Engineer: Which surface of the target does the binder cover?

Analyst: A helical stretch near the C-terminus and the loops flanking it, on a MutT-like nucleotide pyrophosphohydrolase from an unclassified Caudoviricetes phage. The structures and the effect of each sequence change are inferred by computation, not measured.

Engineer: The target sequence is: MNRDETKPRPKVGVSLLIVREFEGKPFVLLGQRKGSHGENEWGTPGGHQEFGESYEDTALNEKTEECGDKLVISRPRFLCLTNMRAYMDQGKHYADVGMVAHWISGDPQLMEPEKCLGWTWHPIDRLPSPLFEPVENLVISYHTGQPYFA

The starting design, an 81-residue minibinder and our first incumbent, is: MSDIEEEIRRLLEQIEERGLDASEKYTLLKLALRRLRRRLGRKGERSPRIDELYRMLMRMLMEAAREEAREERRRRRRRRR

Predicted complex (target, then binder):
Amino acid sequence: MNRDETKPRPKVGVSLLIVREFEGKPFVLLGQRKGSHGENEWGTPGGHQEFGESYEDTALNEKTEECGDKLVISRPRFLCLTNMRAYMDQGKHYADVGMVAHWISGDPQLMEPEKCLGWTWHPIDRLPSPLFEPVENLVISYHTGQPYFA
Amino acid sequence: MSDIEEEIRRLLEQIEERGLDASEKYTLLKLALRRLRRRLGRKGERSPRIDELYRMLMRMLMEAAREEAREERRRRRRRRR
């Protein structure tokens, strides 16, 4: 192989779209990112896949770590894959596994205030700006079924 | 008007003028959205006008994506006959 094996490699991460209906209208859980790539962009709960985790494990673990265990959601399912290259000028490249779940009960708590400015519900037809790149794709996939974003 | 606003305005004019199909519109709108997101992440470049432009591009992108999905469903139904 001609490639240098010591070059940096993309990481695997998960983004979790949590959908809650208010009077039949879908809302999604977003927070403004802080202290990392995509700072001030609106993101979902999510983070790095750890060794041995399924993507569902990663989604649920990150939800609990960031939003607490009083927020109860359905088992996450796969929605789309984003080849997340938009932040390479900040040294970040991820295979972002986009997952979706629906809200069952409870409210999010801000468990990691150093990473996020707070969690709020937003109508899916009036989202805040700008969105973290994989969240743009999650929303598109939620409406269209598109499974892959290059 | 800022440089990014003018760039996006020209792109939107081209989209309207050139009878582009849904896939072509999607591709160009996705690119524009990426460029605009980068500008919104920089200090001093954020404004209500730029935020509104981002939201407008998102709405147009969603419309193009839905149109493309409808076209694909119609193609599949015809093949099943």
């Amino acid at each position: 192989m001609n490639r240098d094996e010591t070059k940096p490699r993309p990481k695997v991460g998960v983004s979790l779209l949590i959908v809650r209906e208010f009077e039949g209208k879908p809302f999604v859980l977003l927070g403004q990112r802080k202290g990392s790539h995509g700072e001030n962009e609106w993101g979902t709960p999510g983070g790095h896949q750890e060794f041995g985790e399924s993507y569902e494990d990663t989604a649920l673990n990150e939800k609990t770590e960031e939003c607490g265990d009083k927020l109860v959601i359905s088992r996450p399912r796969f929605l789309c894959l984003t080849n997340m290259r938009a932040y390479m000028d900040q040294g970040k490249h991820y295979a972002d596994v986009g997952m979706v779940a629906h809200w069952i009960s409870g409210d999010p708590q801000l468990m990691e205030p150093e990473k996020c400015l707070g969690w709020t519900w937003h109508p899916i037809d009036r989202l805040p700006s700008p969105l973290f790149e994989p969240v743009e794709n999650l929303v598109i996939s939620y409406h269209t079924g598109q499974p892959y974003f290059a | 008007m800022s440089d990014i606003e003018e760039e996006i305005r020209r792109l939107l004019e081209q989209i309207e003028e050139r009878g582009l199909d849904a896939s072509e519109k999607y591709t160009l709108l996705k690119l524009a959205l990426r460029r605009l997101r980068r500008r919104l992440g920089r200090k001093g470049e954020r404004s209500p006008r730029i935020d509104e432009l981002y939201r407008m591009l998102m709405r147009m992108l969603m419309e193009a994506a839905r149109e493309e999905a409808r076209e694909e469903r119609r193609r599949r139904r015809r093949r099943r006959r």

Binder Tyr54, in helix 3, lies against target Ser129 and Pro130 and hydrogen-bonds to Glu136 and the Leu131 backbone. Good or bad for predicted binding: Y54M?

Analyst: Neither. Methionine keeps only the Ser129 contact, but binder Arg37 takes over the bond to Leu131, which may compensate. The incumbent stays.

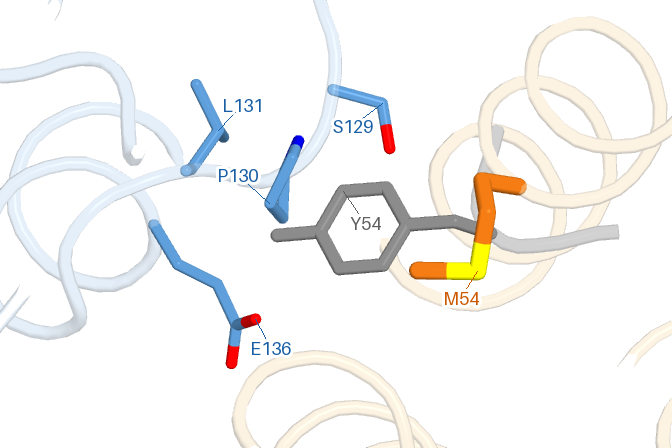
Y54M near target Ser129, Pro130, Leu131 and Glu136, with the old side chain gray, the new one orange and target residues blue. In every panel, a dashed line is a polar contact in that particular model; a bond that most other predictions lack is treated as absent in the text.

Engineer: Binder Leu40, in helix 2, rests on target Pro130. How does L40N fare against the incumbent?

Analyst: It is predicted to fare worse, so it is dropped. Asparagine only grazes Pro130, and its polar amide is probably a poor match for the nonpolar ring.

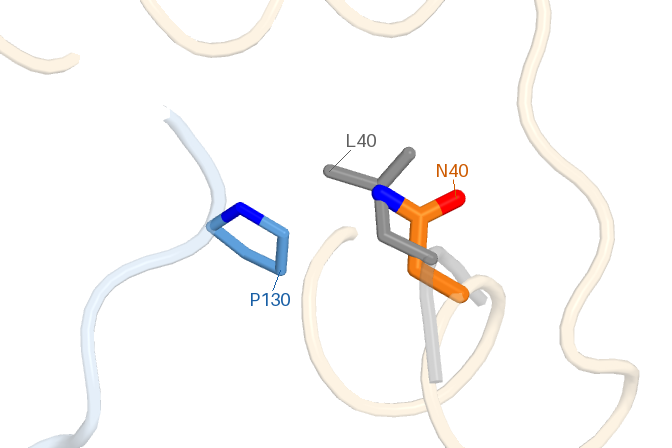
L40N beside target Pro130.

Engineer: Binder Tyr26, in helix 2, brushes target Ile140, Gln146 and Phe149. After Y26I, is binding more or less avid?

Analyst: Predicted binding looks unchanged, so Tyr26 stays. Isoleucine makes no lasting target contact, but there was apparently little to lose.

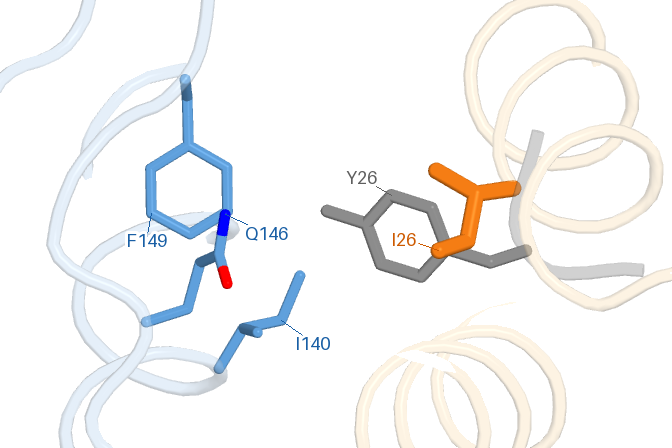
Y26I near target Ile140, Gln146 and Phe149.

Engineer: With Y26W replacing that same lightly touching tyrosine, is the binder a weaker or stronger partner?

Analyst: Neither, by prediction, and the incumbent stands. The larger ring reaches target Phe149, but that contact alone brings no evident benefit.

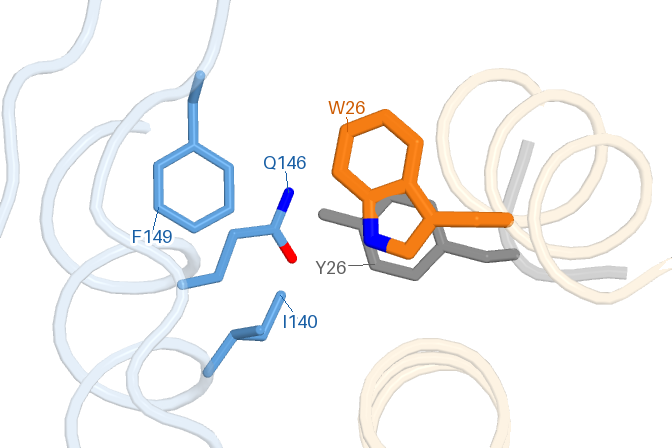
Y26W near target Ile140, Gln146 and Phe149.

Engineer: Back to binder Leu40, on target Pro130. Would you keep L40W or drop it?

Analyst: Either way; modelled binding doesn't shift, so leucine stays. Tryptophan still covers Pro130, while binder Arg37 loses touch with that proline and target Glu41. Nonpolar contact seems to suffice, with no reward for bulk.

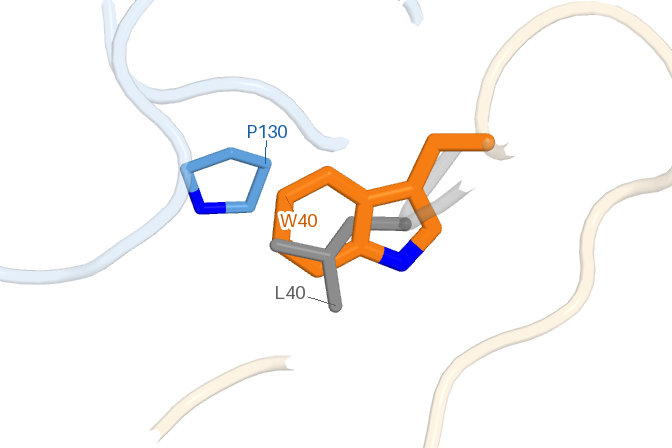
L40W beside target Pro130.

Engineer: Binder Arg37, in helix 2, contacts target Glu41, Pro130 and Glu133 and forms a salt bridge with Glu136. Which binds more tightly, R37N or the incumbent?

Analyst: The incumbent is predicted to. Asparagine hydrogen-bonds to the target's Leu131 backbone, and binder Arg34 picks up Glu136, yet this falls short. The acidic patch probably favors a long, positive side chain at 37.

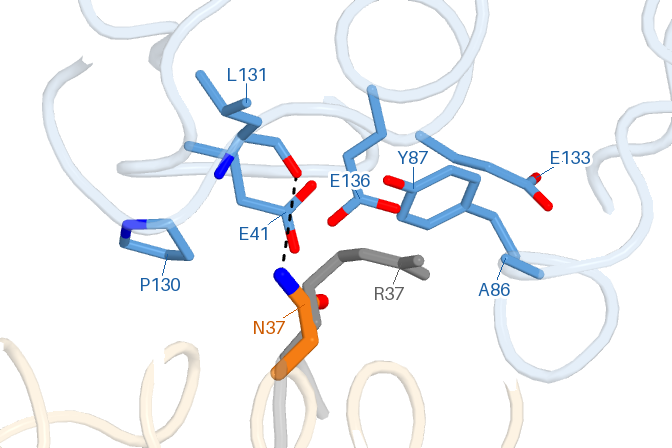
R37N among target Glu41, Pro130, Leu131, Glu133 and Glu136.

Engineer: Another replacement for that salt-bridging arginine, then. Good or bad for binding: R37Y?

Analyst: Very bad, by prediction, and it is discarded. The complex has no reliable modelled arrangement, so new contacts can't be described. A rigid, uncharged ring plausibly fits poorly among the glutamates.

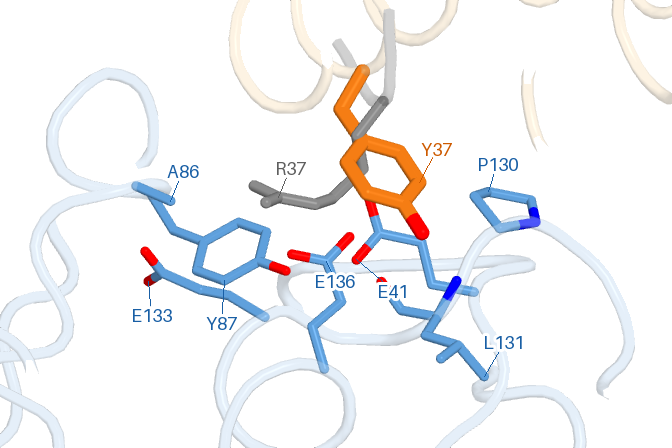
R37Y laid onto the earlier design's pose, near target Glu41, Pro130, Glu133 and Glu136.

Engineer: Binder Ala65, in helix 3, makes faint contact with target Ile140 and Thr144. How does A65S fare?

Analyst: Better, in the prediction, and it becomes the incumbent. Serine sits against Thr144 and hydrogen-bonds to both it and Gln146, while binder Tyr26 now bonds to Gln146 too. A small hydroxyl likely suits this polar edge.

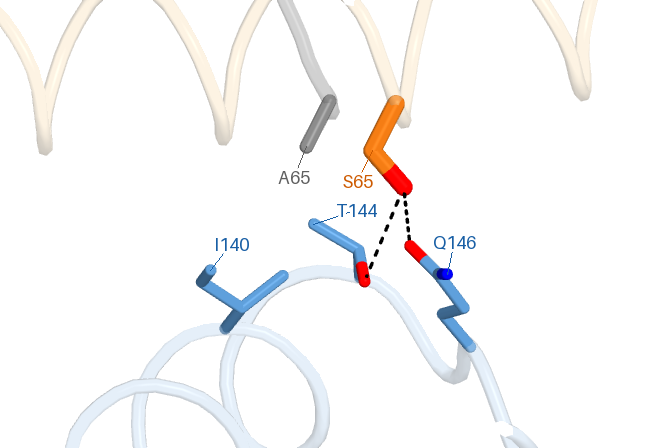
A65S near target Ile140, Thr144 and Gln146.

Engineer: In helix 3, binder Leu61 leans on target Ile140, and binder Arg66 on target Thr144. After L61F and R66A together, is binding more or less avid?

Analyst: Far less avid, the prediction suggests, so both are dropped. Phenylalanine still meets Ile140, alanine hardly reaches Thr144, and binder Tyr26 loses Gln146. Crowding at 61 or lost contact at 66 could be responsible; this step can't separate them.

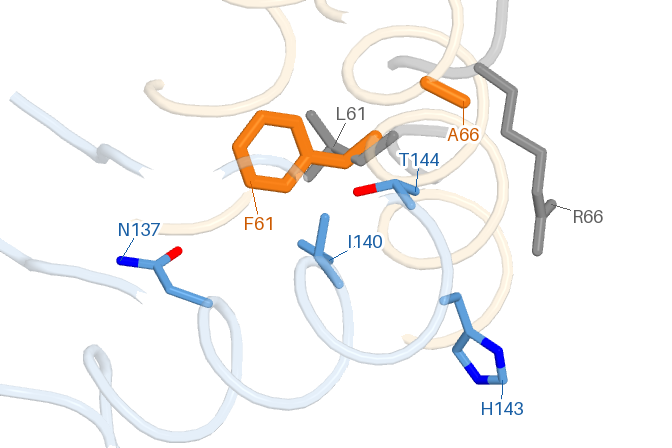
L61F and R66A near target Asn137, Ile140, His143 and Thr144.

Engineer: Binder Glu72, further along helix 3, has no stable contact with the target. Is E72D a weaker or stronger partner?

Analyst: Neither, as modelled, and Glu72 stays. Aspartate keeps the charge and is likewise out of contact.

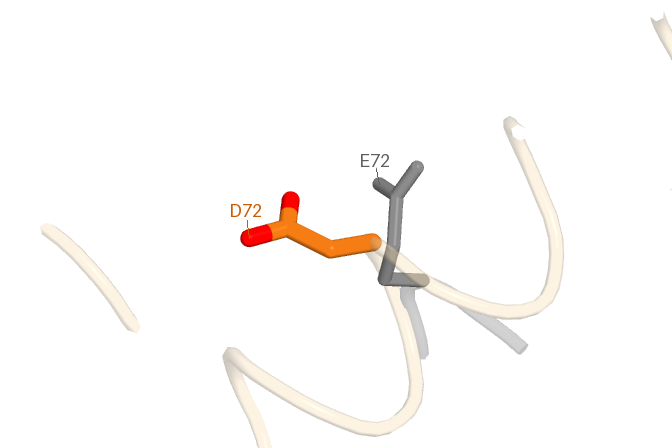
E72D, with no target residue close enough to draw.

Engineer: Binder Arg37 holds target Pro130 and the glutamates, while its neighbor Arg38 has no consistent target partner. Would you keep or drop R37N with R38V?

Analyst: Drop the pair; predicted binding suffers greatly. Asn37 retains only Pro130, Val38 finds no partner, and binder Tyr26 loses Gln146. R37N was already unfavorable alone, but on an earlier incumbent, so valine's share is uncertain.

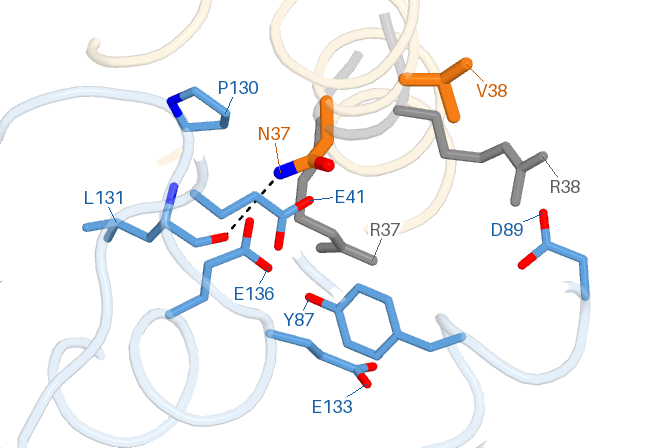
R37N and R38V near target Glu41, Asp89, Pro130, Glu133 and Glu136.

Engineer: Binder Gly41, in helix 2, skims target Glu39, Asn40 and Pro130. Which binds more tightly, G41Q or the incumbent?

Analyst: They are predicted to be equivalent, so glycine stays. Glutamine hydrogen-bonds to the target's Glu39 backbone, but a bond at the rim may do little more than replace one to water.

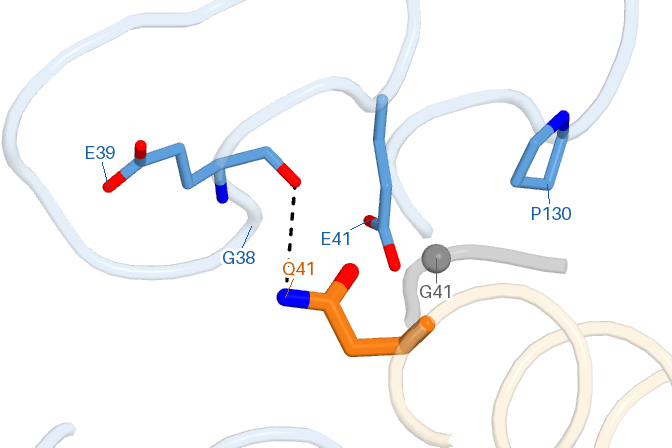
G41Q near target Gly38, Glu39, Glu41 and Pro130.

Engineer: Binder Met62, in helix 3, nestles against target Ile140, His143 and Thr144. Good or bad for binding: M62I?

Analyst: Good, by prediction, and it joins the incumbent. Isoleucine touches the same residues, and binder Arg66 gains a hydrogen bond to the His143 backbone. A stiffer, branched side chain may fit more snugly, though the contacts barely explain the gain.

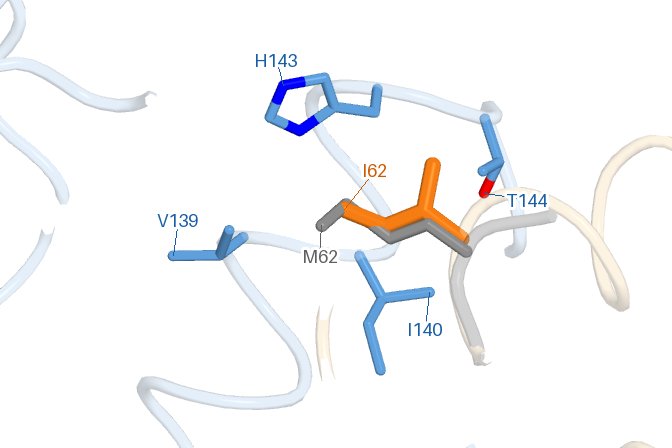
M62I near target Val139, Ile140, His143 and Thr144.

Engineer: Binder Arg37 still pairs with target Glu136, and both it and binder Leu40 touch target Pro130. How does R37P with L40Y fare?

Analyst: It is predicted to fare far worse, and neither is kept. Pro37 is out of contact and Tyr40 scarcely meets Ser129 and Pro130, though binder Arg34 and Arg38 find new salt bridges. Proline removes the charge and may distort helix 2, but tyrosine could contribute too.

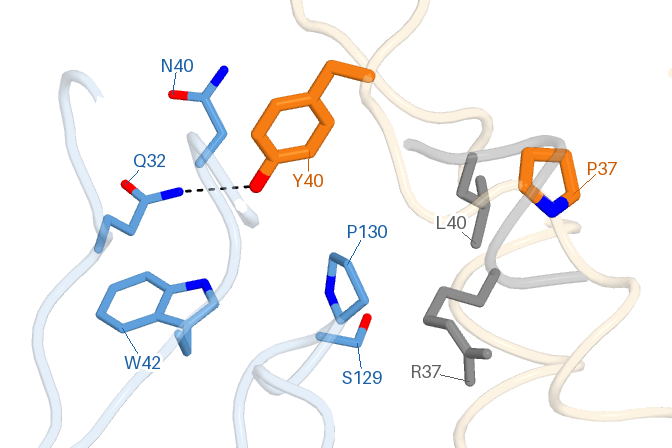
R37P and L40Y, with the old binder laid onto the new pose, near target Gln32, Asn40, Trp42, Ser129 and Pro130.

Engineer: Take binder Leu40 alone, still on target Pro130. After L40M, is binding more or less avid?

Analyst: More avid, the prediction indicates, making this the incumbent. Methionine lies across both Ser129 and Pro130. It probably follows this loop better than polar asparagine, branched leucine or bulky tryptophan because it is nonpolar, slim and flexible.

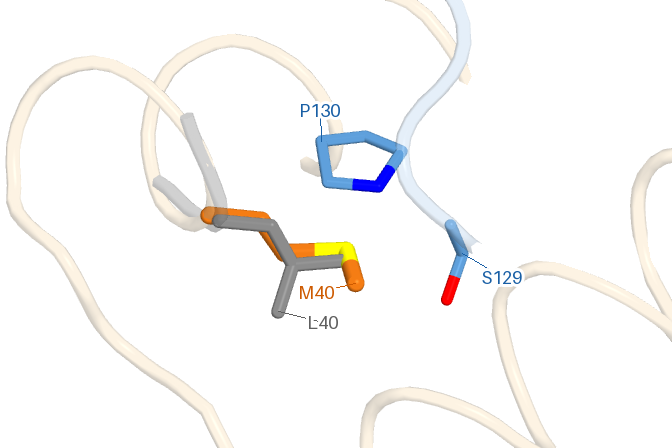
L40M beside target Ser129 and Pro130.

Engineer: Binder Tyr26 touches and hydrogen-bonds to target Gln146, and binder Arg38 now forms a salt bridge with target Asp89. Do Y26F and R38Y together make a weaker or stronger partner?

Analyst: Stronger, as modelled, and both carry forward. Phe26 gives up the hydrogen bond but settles against Ile140, Gln146 and Phe149, while Tyr38 only brushes Asp89. Better nonpolar packing at 26 is a plausible cause, but neither replacement is tested alone.

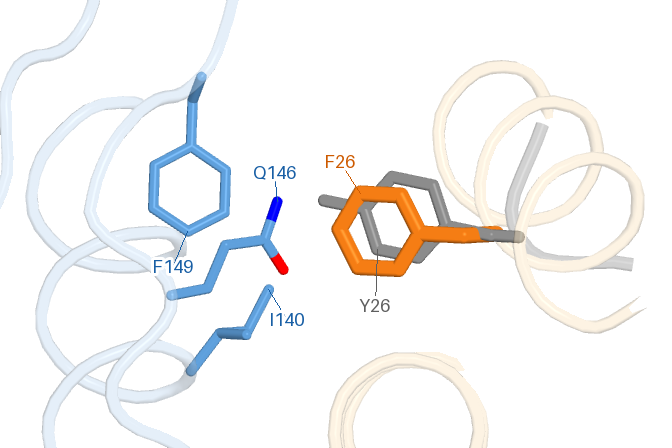
Y26F near target Ile140, Gln146 and Phe149.

Engineer: Binder Tyr38 has just that glancing contact with target Asp89. Would you keep Y38N or drop it?

Analyst: Either way; predicted binding holds level, so Tyr38 stays. Asparagine has no persistent target contact, which suggests the ring at 38 contributes little.

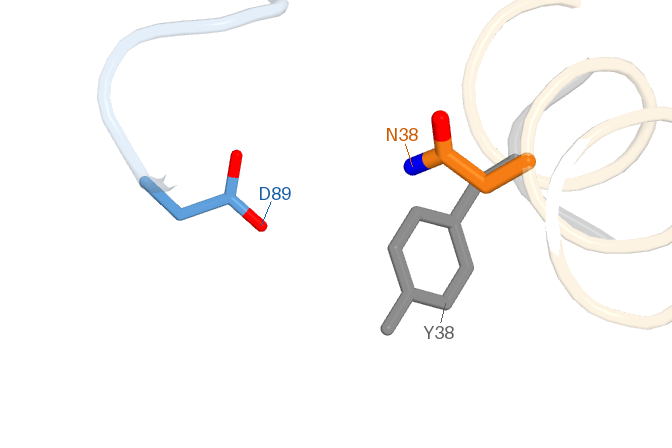
Y38N near target Asp89.

Engineer: Binder Glu13, in helix 1, makes no regular contact with the target. Which binds more tightly, E13R or the incumbent?

Analyst: Neither; the predictions look equivalent, and Glu13 stays. Arginine is also out of contact, which likely explains why reversing the charge matters so little.

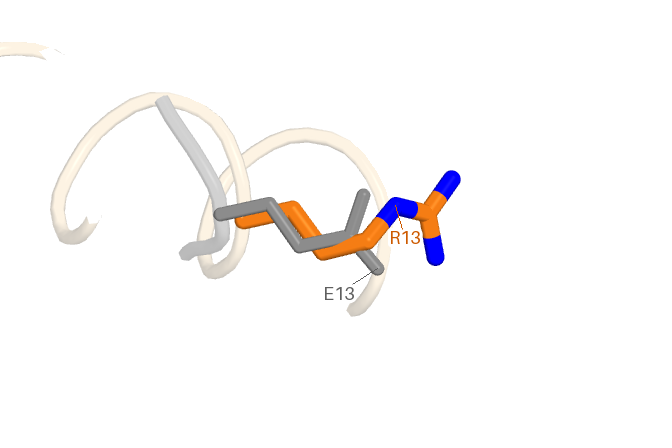
E13R, with no target residue close enough to draw.

Engineer: Which design comes out best overall?

Analyst: The one carrying Y26F, R38Y, L40M, M62I and A65S. It is predicted to bind far better than the start, with a confidently modelled interface. Its sequence is: MSDIEEEIRRLLEQIEERGLDASEKFTLLKLALRRLRYRMGRKGERSPRIDELYRMLMRMLIEASREEAREERRRRRRRRR

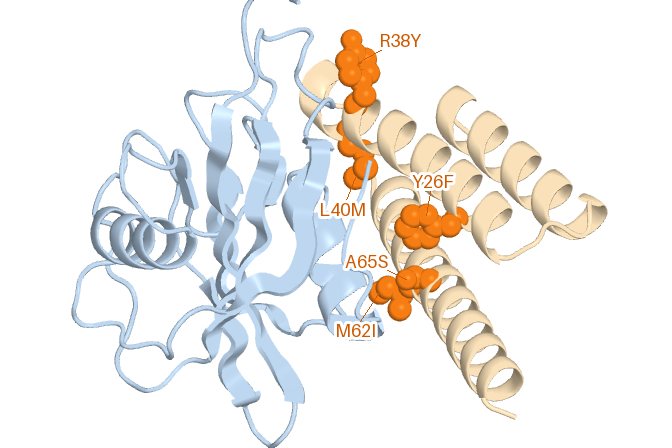
The whole final complex, with the target pale blue, the binder pale orange and side chains that differ from the start as orange spheres.

Engineer: So what does this target want from a binder?

Analyst: The predictions favor an interface carried by helices 2 and 3. They favor arginine at binder position 37, facing the target's glutamates and pairing with Glu136, and a flexible nonpolar side chain at 40, over target Ser129 and Pro130. Around target Ile140, they favor isoleucine at 62, alongside Leu61 and probably phenylalanine at 26. At 65 they favor a small hydroxyl that reaches target Thr144 and Gln146.

Binder Lys30 and Asp51 also hydrogen-bond to target Asn137 and Ser129, respectively, but are never varied. Binder Tyr54 makes many contacts yet tolerates methionine, and the replacements at 13, 41 and 72 make little difference.

The predictions argue against giving up Arg37, placing a short polar residue at 40, or combining a ring at 61 with alanine at 66.